How can an antibody grip a surface where charged side chains and exposed backbone lie among small nonpolar patches? Polar groups that give up water need new partners, while the patches need a close fit. This is the problem posed by the target, a helix-turn-helix domain protein from Roseburia. All structures and binding effects described here are computed, not measured.

Target sequence: MIINNIRRVIRSKGLKQCVVAEKAGFTPNAFSSMLNERKAIMAEYIPDIALALGVSVNELYKKGDD

Starting antibody Fv: VH: QVQLVQSGAEVKKPGASVKVSCKASGYTFTDTIIHWVRQAPGQGLEWMGYIVGLEGSAKYAQNFQDRVTMTRDTSISTAYMELSRLRSDDTAVYYCARPLNPDRIANMKYWGQGTTVTVSS VL: DIVMSQSPSSLSASVGDRVTITCKSSQSLTRLNSNKNSLAWYQQKPGKSPKLLIYWGSKLVSGVPDRFSGSGSGTDFTLTISSLQPEDFATYYCQQDLDGFTFGQGTKLEIK

Backbone model:
Amino acid sequence: MIINNIRRVIRSKGLKQCVVAEKAGFTPNAFSSMLNERKAIMAEYIPDIALALGVSVNELYKKGDD
Amino acid sequence: QVQLVQSGAEVKKPGASVKVSCKASGYTFTDTIIHWVRQAPGQGLEWMGYIVGLEGSAKYAQNFQDRVTMTRDTSISTAYMELSRLRSDDTAVYYCARPLNPDRIANMKYWGQGTTVTVSS
Amino acid sequence: DIVMSQSPSSLSASVGDRVTITCKSSQSLTRLNSNKNSLAWYQQKPGKSPKLLIYWGSKLVSGVPDRFSGSGSGTDFTLTISSLQPEDFATYYCQQDLDGFTFGQGTKLEIK
């Protein structure tokens, strides 16, 4: 759910995944691993990711299309 | 234990290029990035950019974009920084550094010993 | 670009003194949804590589003595050494990591 919302925001805003990773303070490979479920997204990462995406934290927890 | 070992001192003439190496050990090289930072004699620290170990892509500081190339060779766990069209004010110690947390890009915990590059006319 | 200014440029102090060094940024380094500031402090001795002391403005790196502390938020940050030791004579740099990686110009701490 949260990973799908992150991917949806990246797509809808035309962002590059590596740029989002950098803005959130992660290496590109760590962020990619999170999105591919090889690495957990810890709760304390969510504010950094939301800020990098330019959305509220609530947007990332939003229930919607999967 | 994480260790970064750099190539030896270089003396160059203006207009030449220099390529400094940074060999990593004690961790999986492709898990993280390597920063490059320089320090002119008696001066402060200046960030130059970083190289992504896995992908080989780089982010450069704006001041260096036209002259710096960062590469790596994953088979020998080594990062490289090449600076072209050298000027006398490029005389500095050049450091490589790795983040404290390999998943993060900030907070340079592990440093190479530095490589002195002297550019003299 | 985010500009980092340190003060003082140098200072002299005696063993046992309390020392403060300040760092000012041209824009806020406080990350909105957390207690984290995108600010680190480094120590460097002559001929040696920098040593990371503090990150996130106030978090002490494991193995760094607790006489070192960092404080501040927004644009104003302070490194404090509560009781100066002989091995603390060095140059200190702040560094922002919010947008790029910009160091302050350094503060040289000398023995009196």

H: and L: mark the antibody's heavy and light chains, target residues have no prefix, and numbering is sequential along each chain. The CDRs are the antibody's binding loops.

## Mutant 1

What happens when H:leucine 54 to serine, H:glutamate 55 to arginine, L:threonine 30 to glycine and L:leucine 98 to arginine are combined?

Result: Predicted affinity increases, and all four substitutions are carried forward. In CDR-H2, H:Ser54 hydrogen-bonds to Asn29 where leucine packed, and H:Arg55 rests against Pro28, which glutamate only grazed. L:Arg98 in CDR-L3 brushes Leu51, while position 30 in CDR-L1 still makes no lasting contact. Elsewhere, H:Ile33 gains packing against Thr27 and L:Leu32 against Leu51, but L:Lys36 loses its salt bridge to Asp48. No single substitution can take the credit.

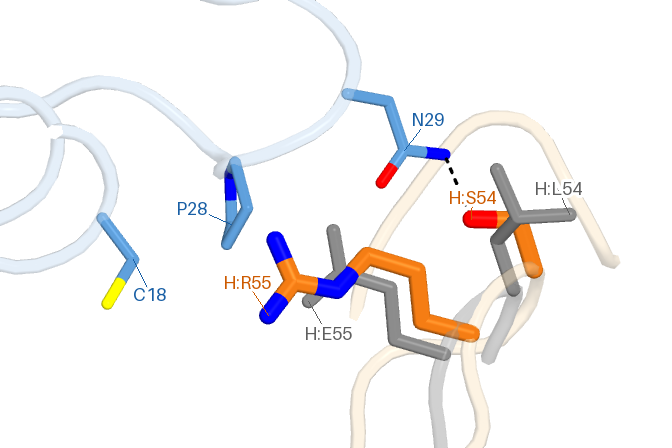
H:glutamate 55 to arginine and H:leucine 54 to serine, with old side chains gray, new ones orange and target Cys18, Pro28 and Asn29 blue. Throughout, dashed lines are the polar contacts of just the one model drawn; the text goes by what most predictions agree on, which may be fewer bonds.

## Mutant 2

What does H:aspartate 103 to glycine do in CDR-H3?

Result: It is predicted to impair binding relative to the best design so far. The backbone hydrogen bond with Thr27 survives, but glycine has no side chain to pack against Ala30 and Lys39 or to pair with the lysine's positive charge.

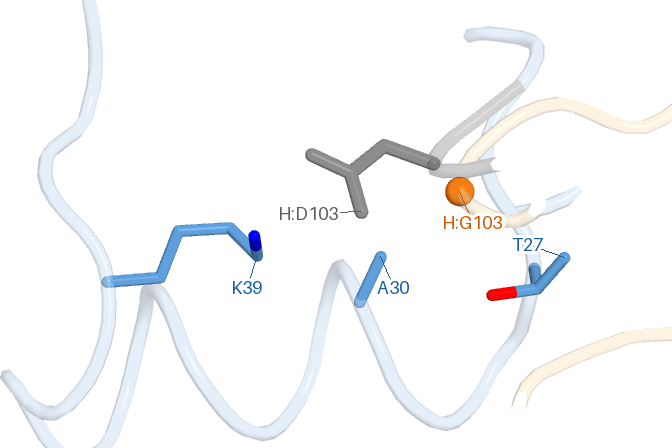
H:aspartate 103 to glycine, with Thr27, Ala30 and Lys39.

## Mutant 3

Does the reversion H:arginine 55 to glutamate matter?

Result: It is predicted to be neutral, and arginine stays. Packing against Pro28 fades to a light touch, so that contact seems to contribute little alone.

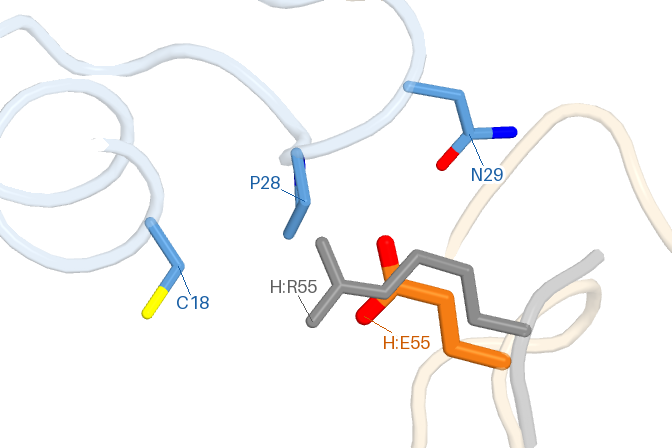
H:arginine 55 to glutamate, with Cys18, Pro28 and Asn29.

## Mutant 4

How does H:tyrosine 50 to glutamate fare in CDR-H2?

Result: Predicted affinity decreases. Tyrosine, hydrogen-bonded to Glu22 in the starting design, by now only grazes it, and glutamate makes no stable target contact. Placing one negative charge near another may be the cost, as may losing the ring's bulk.

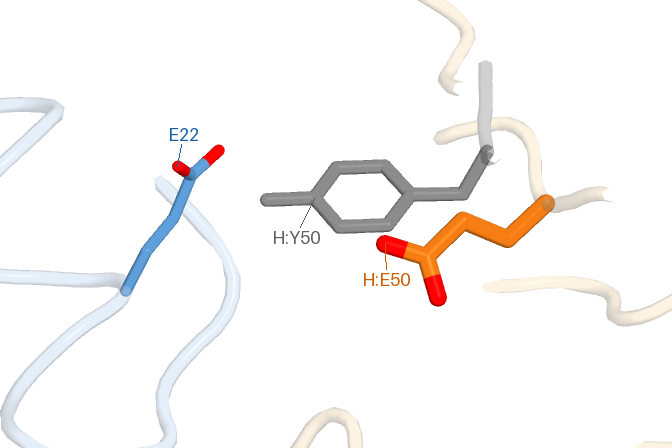
H:tyrosine 50 to glutamate, with Glu22.

## Mutant 5

What follows from H:arginine 104 to threonine in CDR-H3?

Result: The predicted effect is negative. Threonine still packs against Phe26, but arginine's salt bridge to Asp48 and hydrogen bond to the Ala24 backbone disappear. A short, neutral side chain apparently cannot replace them.

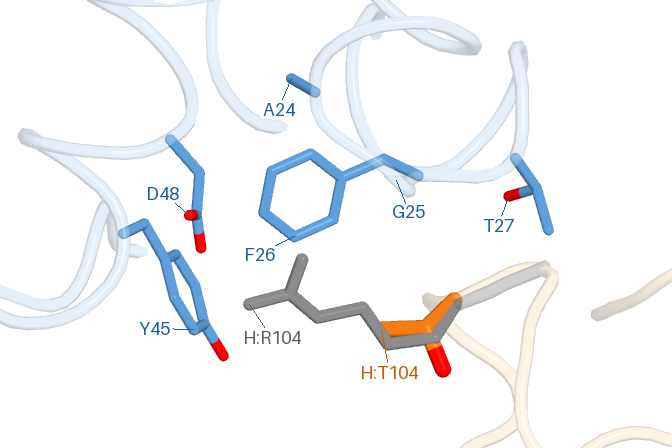
H:arginine 104 to threonine, with Ala24, Phe26 and Asp48.

## Mutant 6

What about H:aspartate 31 to tyrosine in CDR-H1?

Result: Predicted affinity is about the same, and aspartate stays. Aspartate has no regular target partner, and tyrosine merely skims Thr27, while H:Ile33 stops packing there.

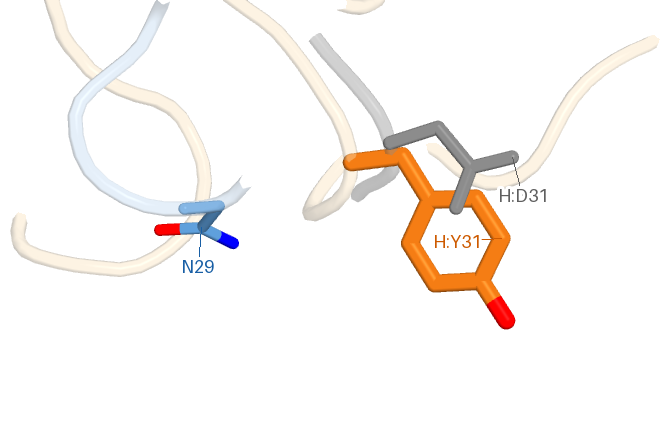
H:aspartate 31 to tyrosine, with Asn29.

## Mutant 7

How does H:aspartate 103 to tyrosine compare with the best design so far?

Result: It is predicted to weaken binding. Tyrosine preserves the backbone bond with Thr27 and the packing against Ala30 and Lys39, but not the salt bridge. H:Ile33 also loses its Thr27 packing. Since both glycine and tyrosine fall short, the negative charge probably matters.

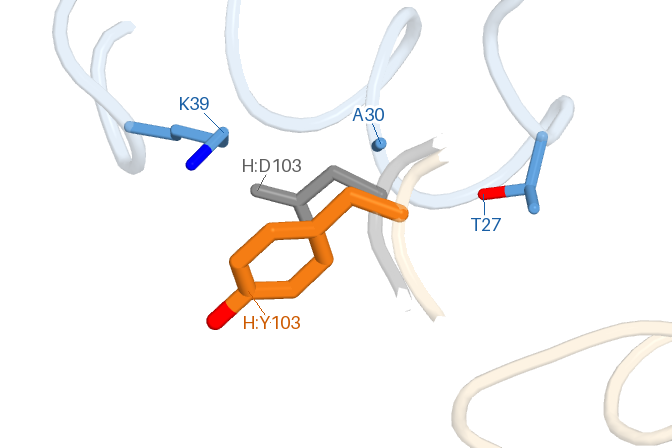
H:aspartate 103 to tyrosine, with Thr27, Ala30 and Lys39.

## Mutant 8

What is the effect of H:arginine 104 to lysine?

Result: The substitution is predicted to be deleterious. Lysine keeps the positive charge and the Phe26 packing, yet loses the bonds to Ala24 and Asp48. Arginine's flat, branched guanidinium group may be what allows both at once.

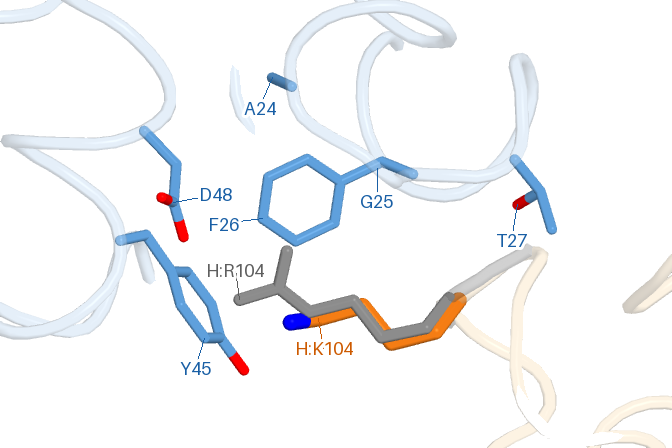
H:arginine 104 to lysine, with Ala24, Phe26 and Asp48.

## Mutant 9

Does H:arginine 55 to methionine make a difference?

Result: The predicted effect is neutral, so arginine remains. Methionine trades packing against Pro28 for faint contact with Pro28 and Asn29. Positive, negative and nonpolar side chains all fare similarly here.

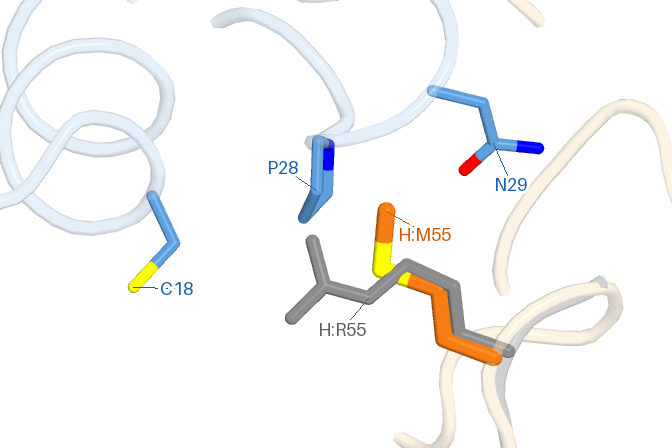
H:arginine 55 to methionine, with Cys18, Pro28 and Asn29.

## Mutant 10

What does L:leucine 32 to glycine do in CDR-L1?

Result: It is predicted to improve binding and joins the best design so far. Leucine packs against Pro47 and Leu51, whereas glycine scarcely reaches Leu51, so the contacts do not explain the gain. Glycine may let the loop settle into a more comfortable shape.

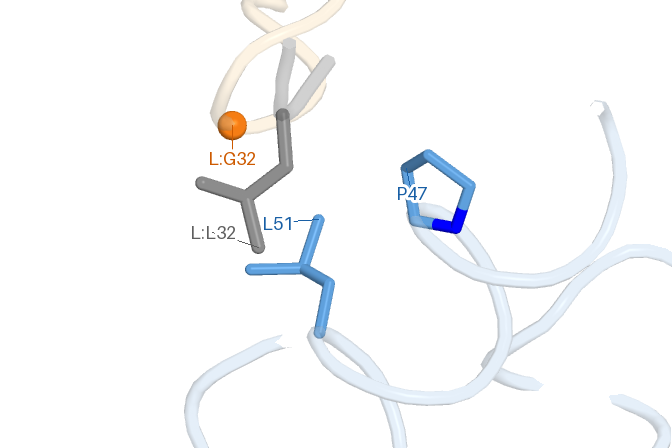
L:leucine 32 to glycine, with Pro47 and Leu51.

## Mutant 11

How does H:isoleucine 33 to phenylalanine fare in CDR-H1?

Result: Predicted affinity decreases sharply. The ring keeps the Thr27 contact and adds Pro28, and L:Lys36 gains bonds to Asp48 and the Glu44 backbone. However, H:Val52 loses Pro28, and H:Lys59 loses both its packing and its salt bridge with Glu22. The larger ring may displace CDR-H2 from the target, costing more than the new contacts return.

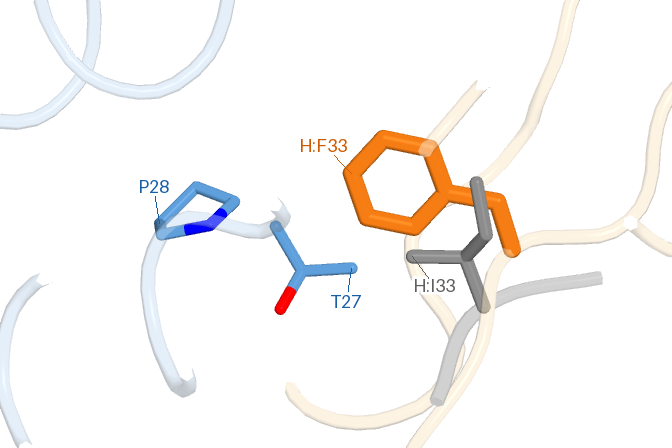
H:isoleucine 33 to phenylalanine, with Thr27 and Pro28.

## Mutant 12

What follows from H:lysine 59 to tyrosine in CDR-H2?

Result: This is predicted to impair binding. Lysine lies against Glu22 and pairs with its charge, while neutral tyrosine only brushes Cys18 and Glu22. The lost salt bridge is a likely cause.

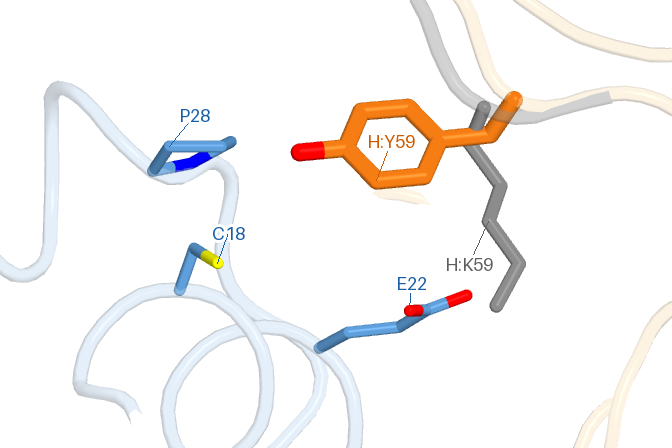
H:lysine 59 to tyrosine, with Cys18, Glu22 and Pro28.

## Mutant 13

What about L:asparagine 33 to glutamine in CDR-L1?

Result: It is predicted to strengthen binding and is kept. Asparagine, which initially packed against Pro47, has no persistent contact at this stage. Glutamine packs against Val57 and hydrogen-bonds to its backbone, presumably because one extra methylene brings the amide within reach.

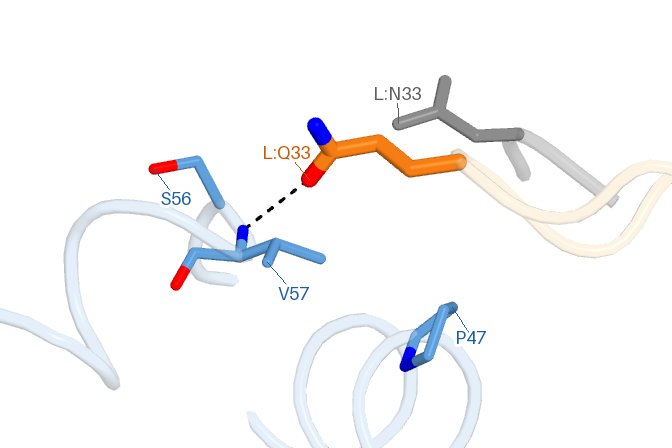
L:asparagine 33 to glutamine, with Pro47, Ser56 and Val57.

## Mutant 14

What happens when H:aspartate 103 to serine, H:arginine 104 to asparagine, L:glycine 32 to alanine and L:arginine 98 to tyrosine are combined?

Result: The predicted effect is strongly negative. The antibody cannot be placed reliably on the target, so its new contacts are unknown. Removing the charged partners of Lys39 and Asp48 is a plausible cause, but the four substitutions cannot be separated.

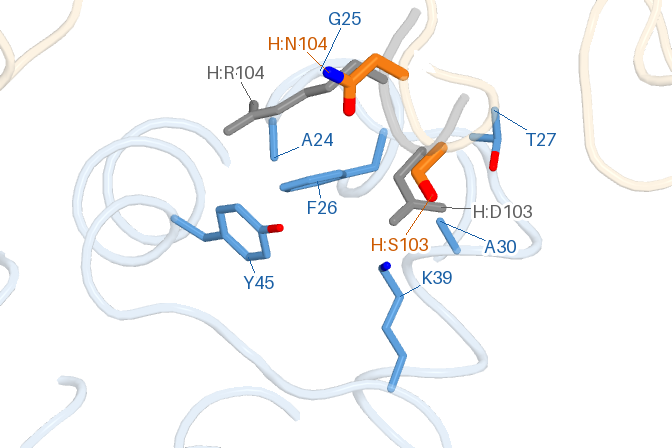
H:aspartate 103 to serine and H:arginine 104 to asparagine, with Ala24, Phe26, Thr27 and Lys39.

## Mutant 15

What does H:valine 52 to isoleucine do in CDR-H2?

Result: Predicted affinity is essentially unchanged, and valine stays. Both branched, nonpolar side chains sit against the Pro28 ring, and the extra carbon finds no new partner.

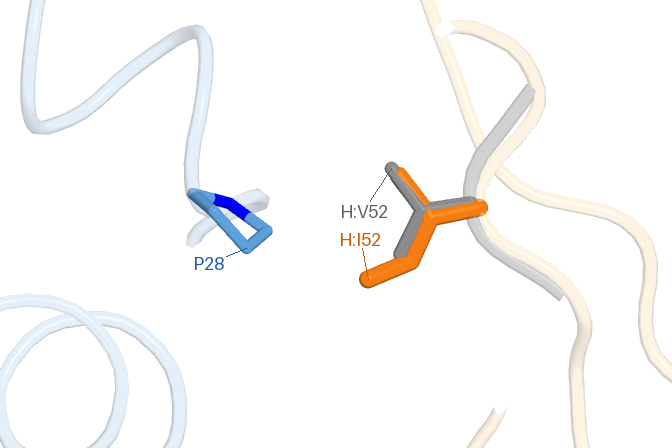
H:valine 52 to isoleucine, with Pro28.

## Mutant 16

With L:Gly32 and L:Gln33 now in place, how does H:arginine 104 to lysine fare?

Result: It is again predicted to be deleterious. Lysine retains Phe26 but gives up Ala24 and Asp48, and L:Gln33 also loses its hydrogen bond to Val57.

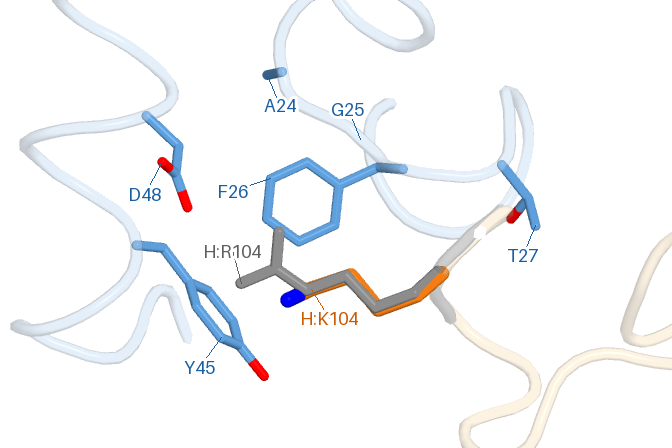
H:arginine 104 to lysine, with Ala24, Phe26 and Asp48.

## Mutant 17

Does L:glycine 32 to threonine make a difference?

Result: Predicted affinity decreases, so glycine stays. Only a faint contact with Leu51 disappears, which explains little. Glycine outperforms both leucine and threonine, suggesting that this position rewards small size or backbone freedom.

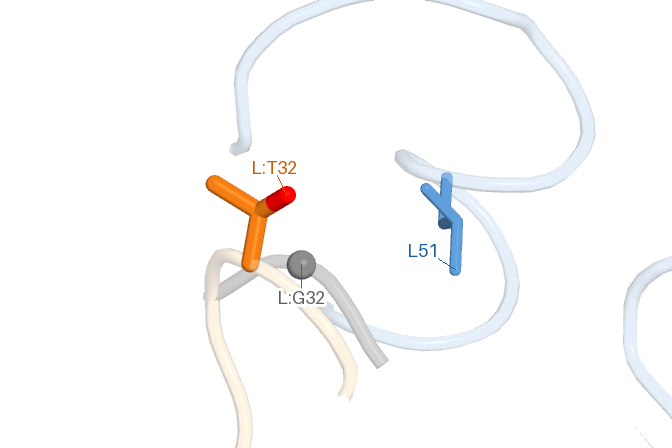
L:glycine 32 to threonine, with Leu51.

## The final design

Mutant 13 is the best overall, with predicted binding far better than at the start. It carries H:Ser54, H:Arg55, L:Gly30, L:Gly32, L:Gln33 and L:Arg98.

Final sequence: VH: QVQLVQSGAEVKKPGASVKVSCKASGYTFTDTIIHWVRQAPGQGLEWMGYIVGSRGSAKYAQNFQDRVTMTRDTSISTAYMELSRLRSDDTAVYYCARPLNPDRIANMKYWGQGTTVTVSS VL: DIVMSQSPSSLSASVGDRVTITCKSSQSLGRGQSNKNSLAWYQQKPGKSPKLLIYWGSKLVSGVPDRFSGSGSGTDFTLTISSLQPEDFATYYCQQDRDGFTFGQGTKLEIK

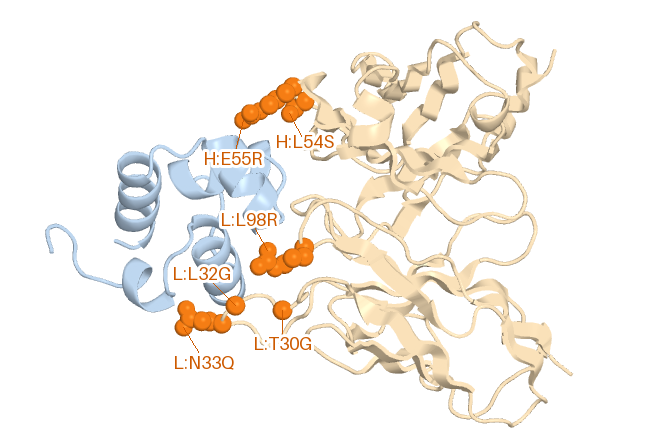
The final complex, with the target pale blue, the antibody pale orange and side chains that differ from the start as orange spheres.

## What the target wants

The predictions favor a CDR-H3 that satisfies both backbone and charges: aspartate at H:103 for Thr27 and Lys39, and arginine at H:104 for Ala24, Phe26 and Asp48. H:Ile105, never varied, adds packing and a backbone hydrogen bond with Gly25.

Nearby, they favor lysine at H:59 facing Glu22 and a branched nonpolar side chain at H:52 against Pro28. H:Ser54 and H:Arg55 hydrogen-bond to Asn29 in the final model, although H:55 tolerates varied chemistry. In CDR-L1, they favor glycine at L:32 and glutamine at L:33 reaching Val57. The modelled salt bridges from L:Arg31 to Asp48 and L:Lys36 to Glu44 remain untested by substitution.

The predictions argue against removing the charges at H:59, H:103 or H:104, and against lysine at H:104, glutamate at H:50, a bulky ring at H:33, and leucine or threonine at L:32.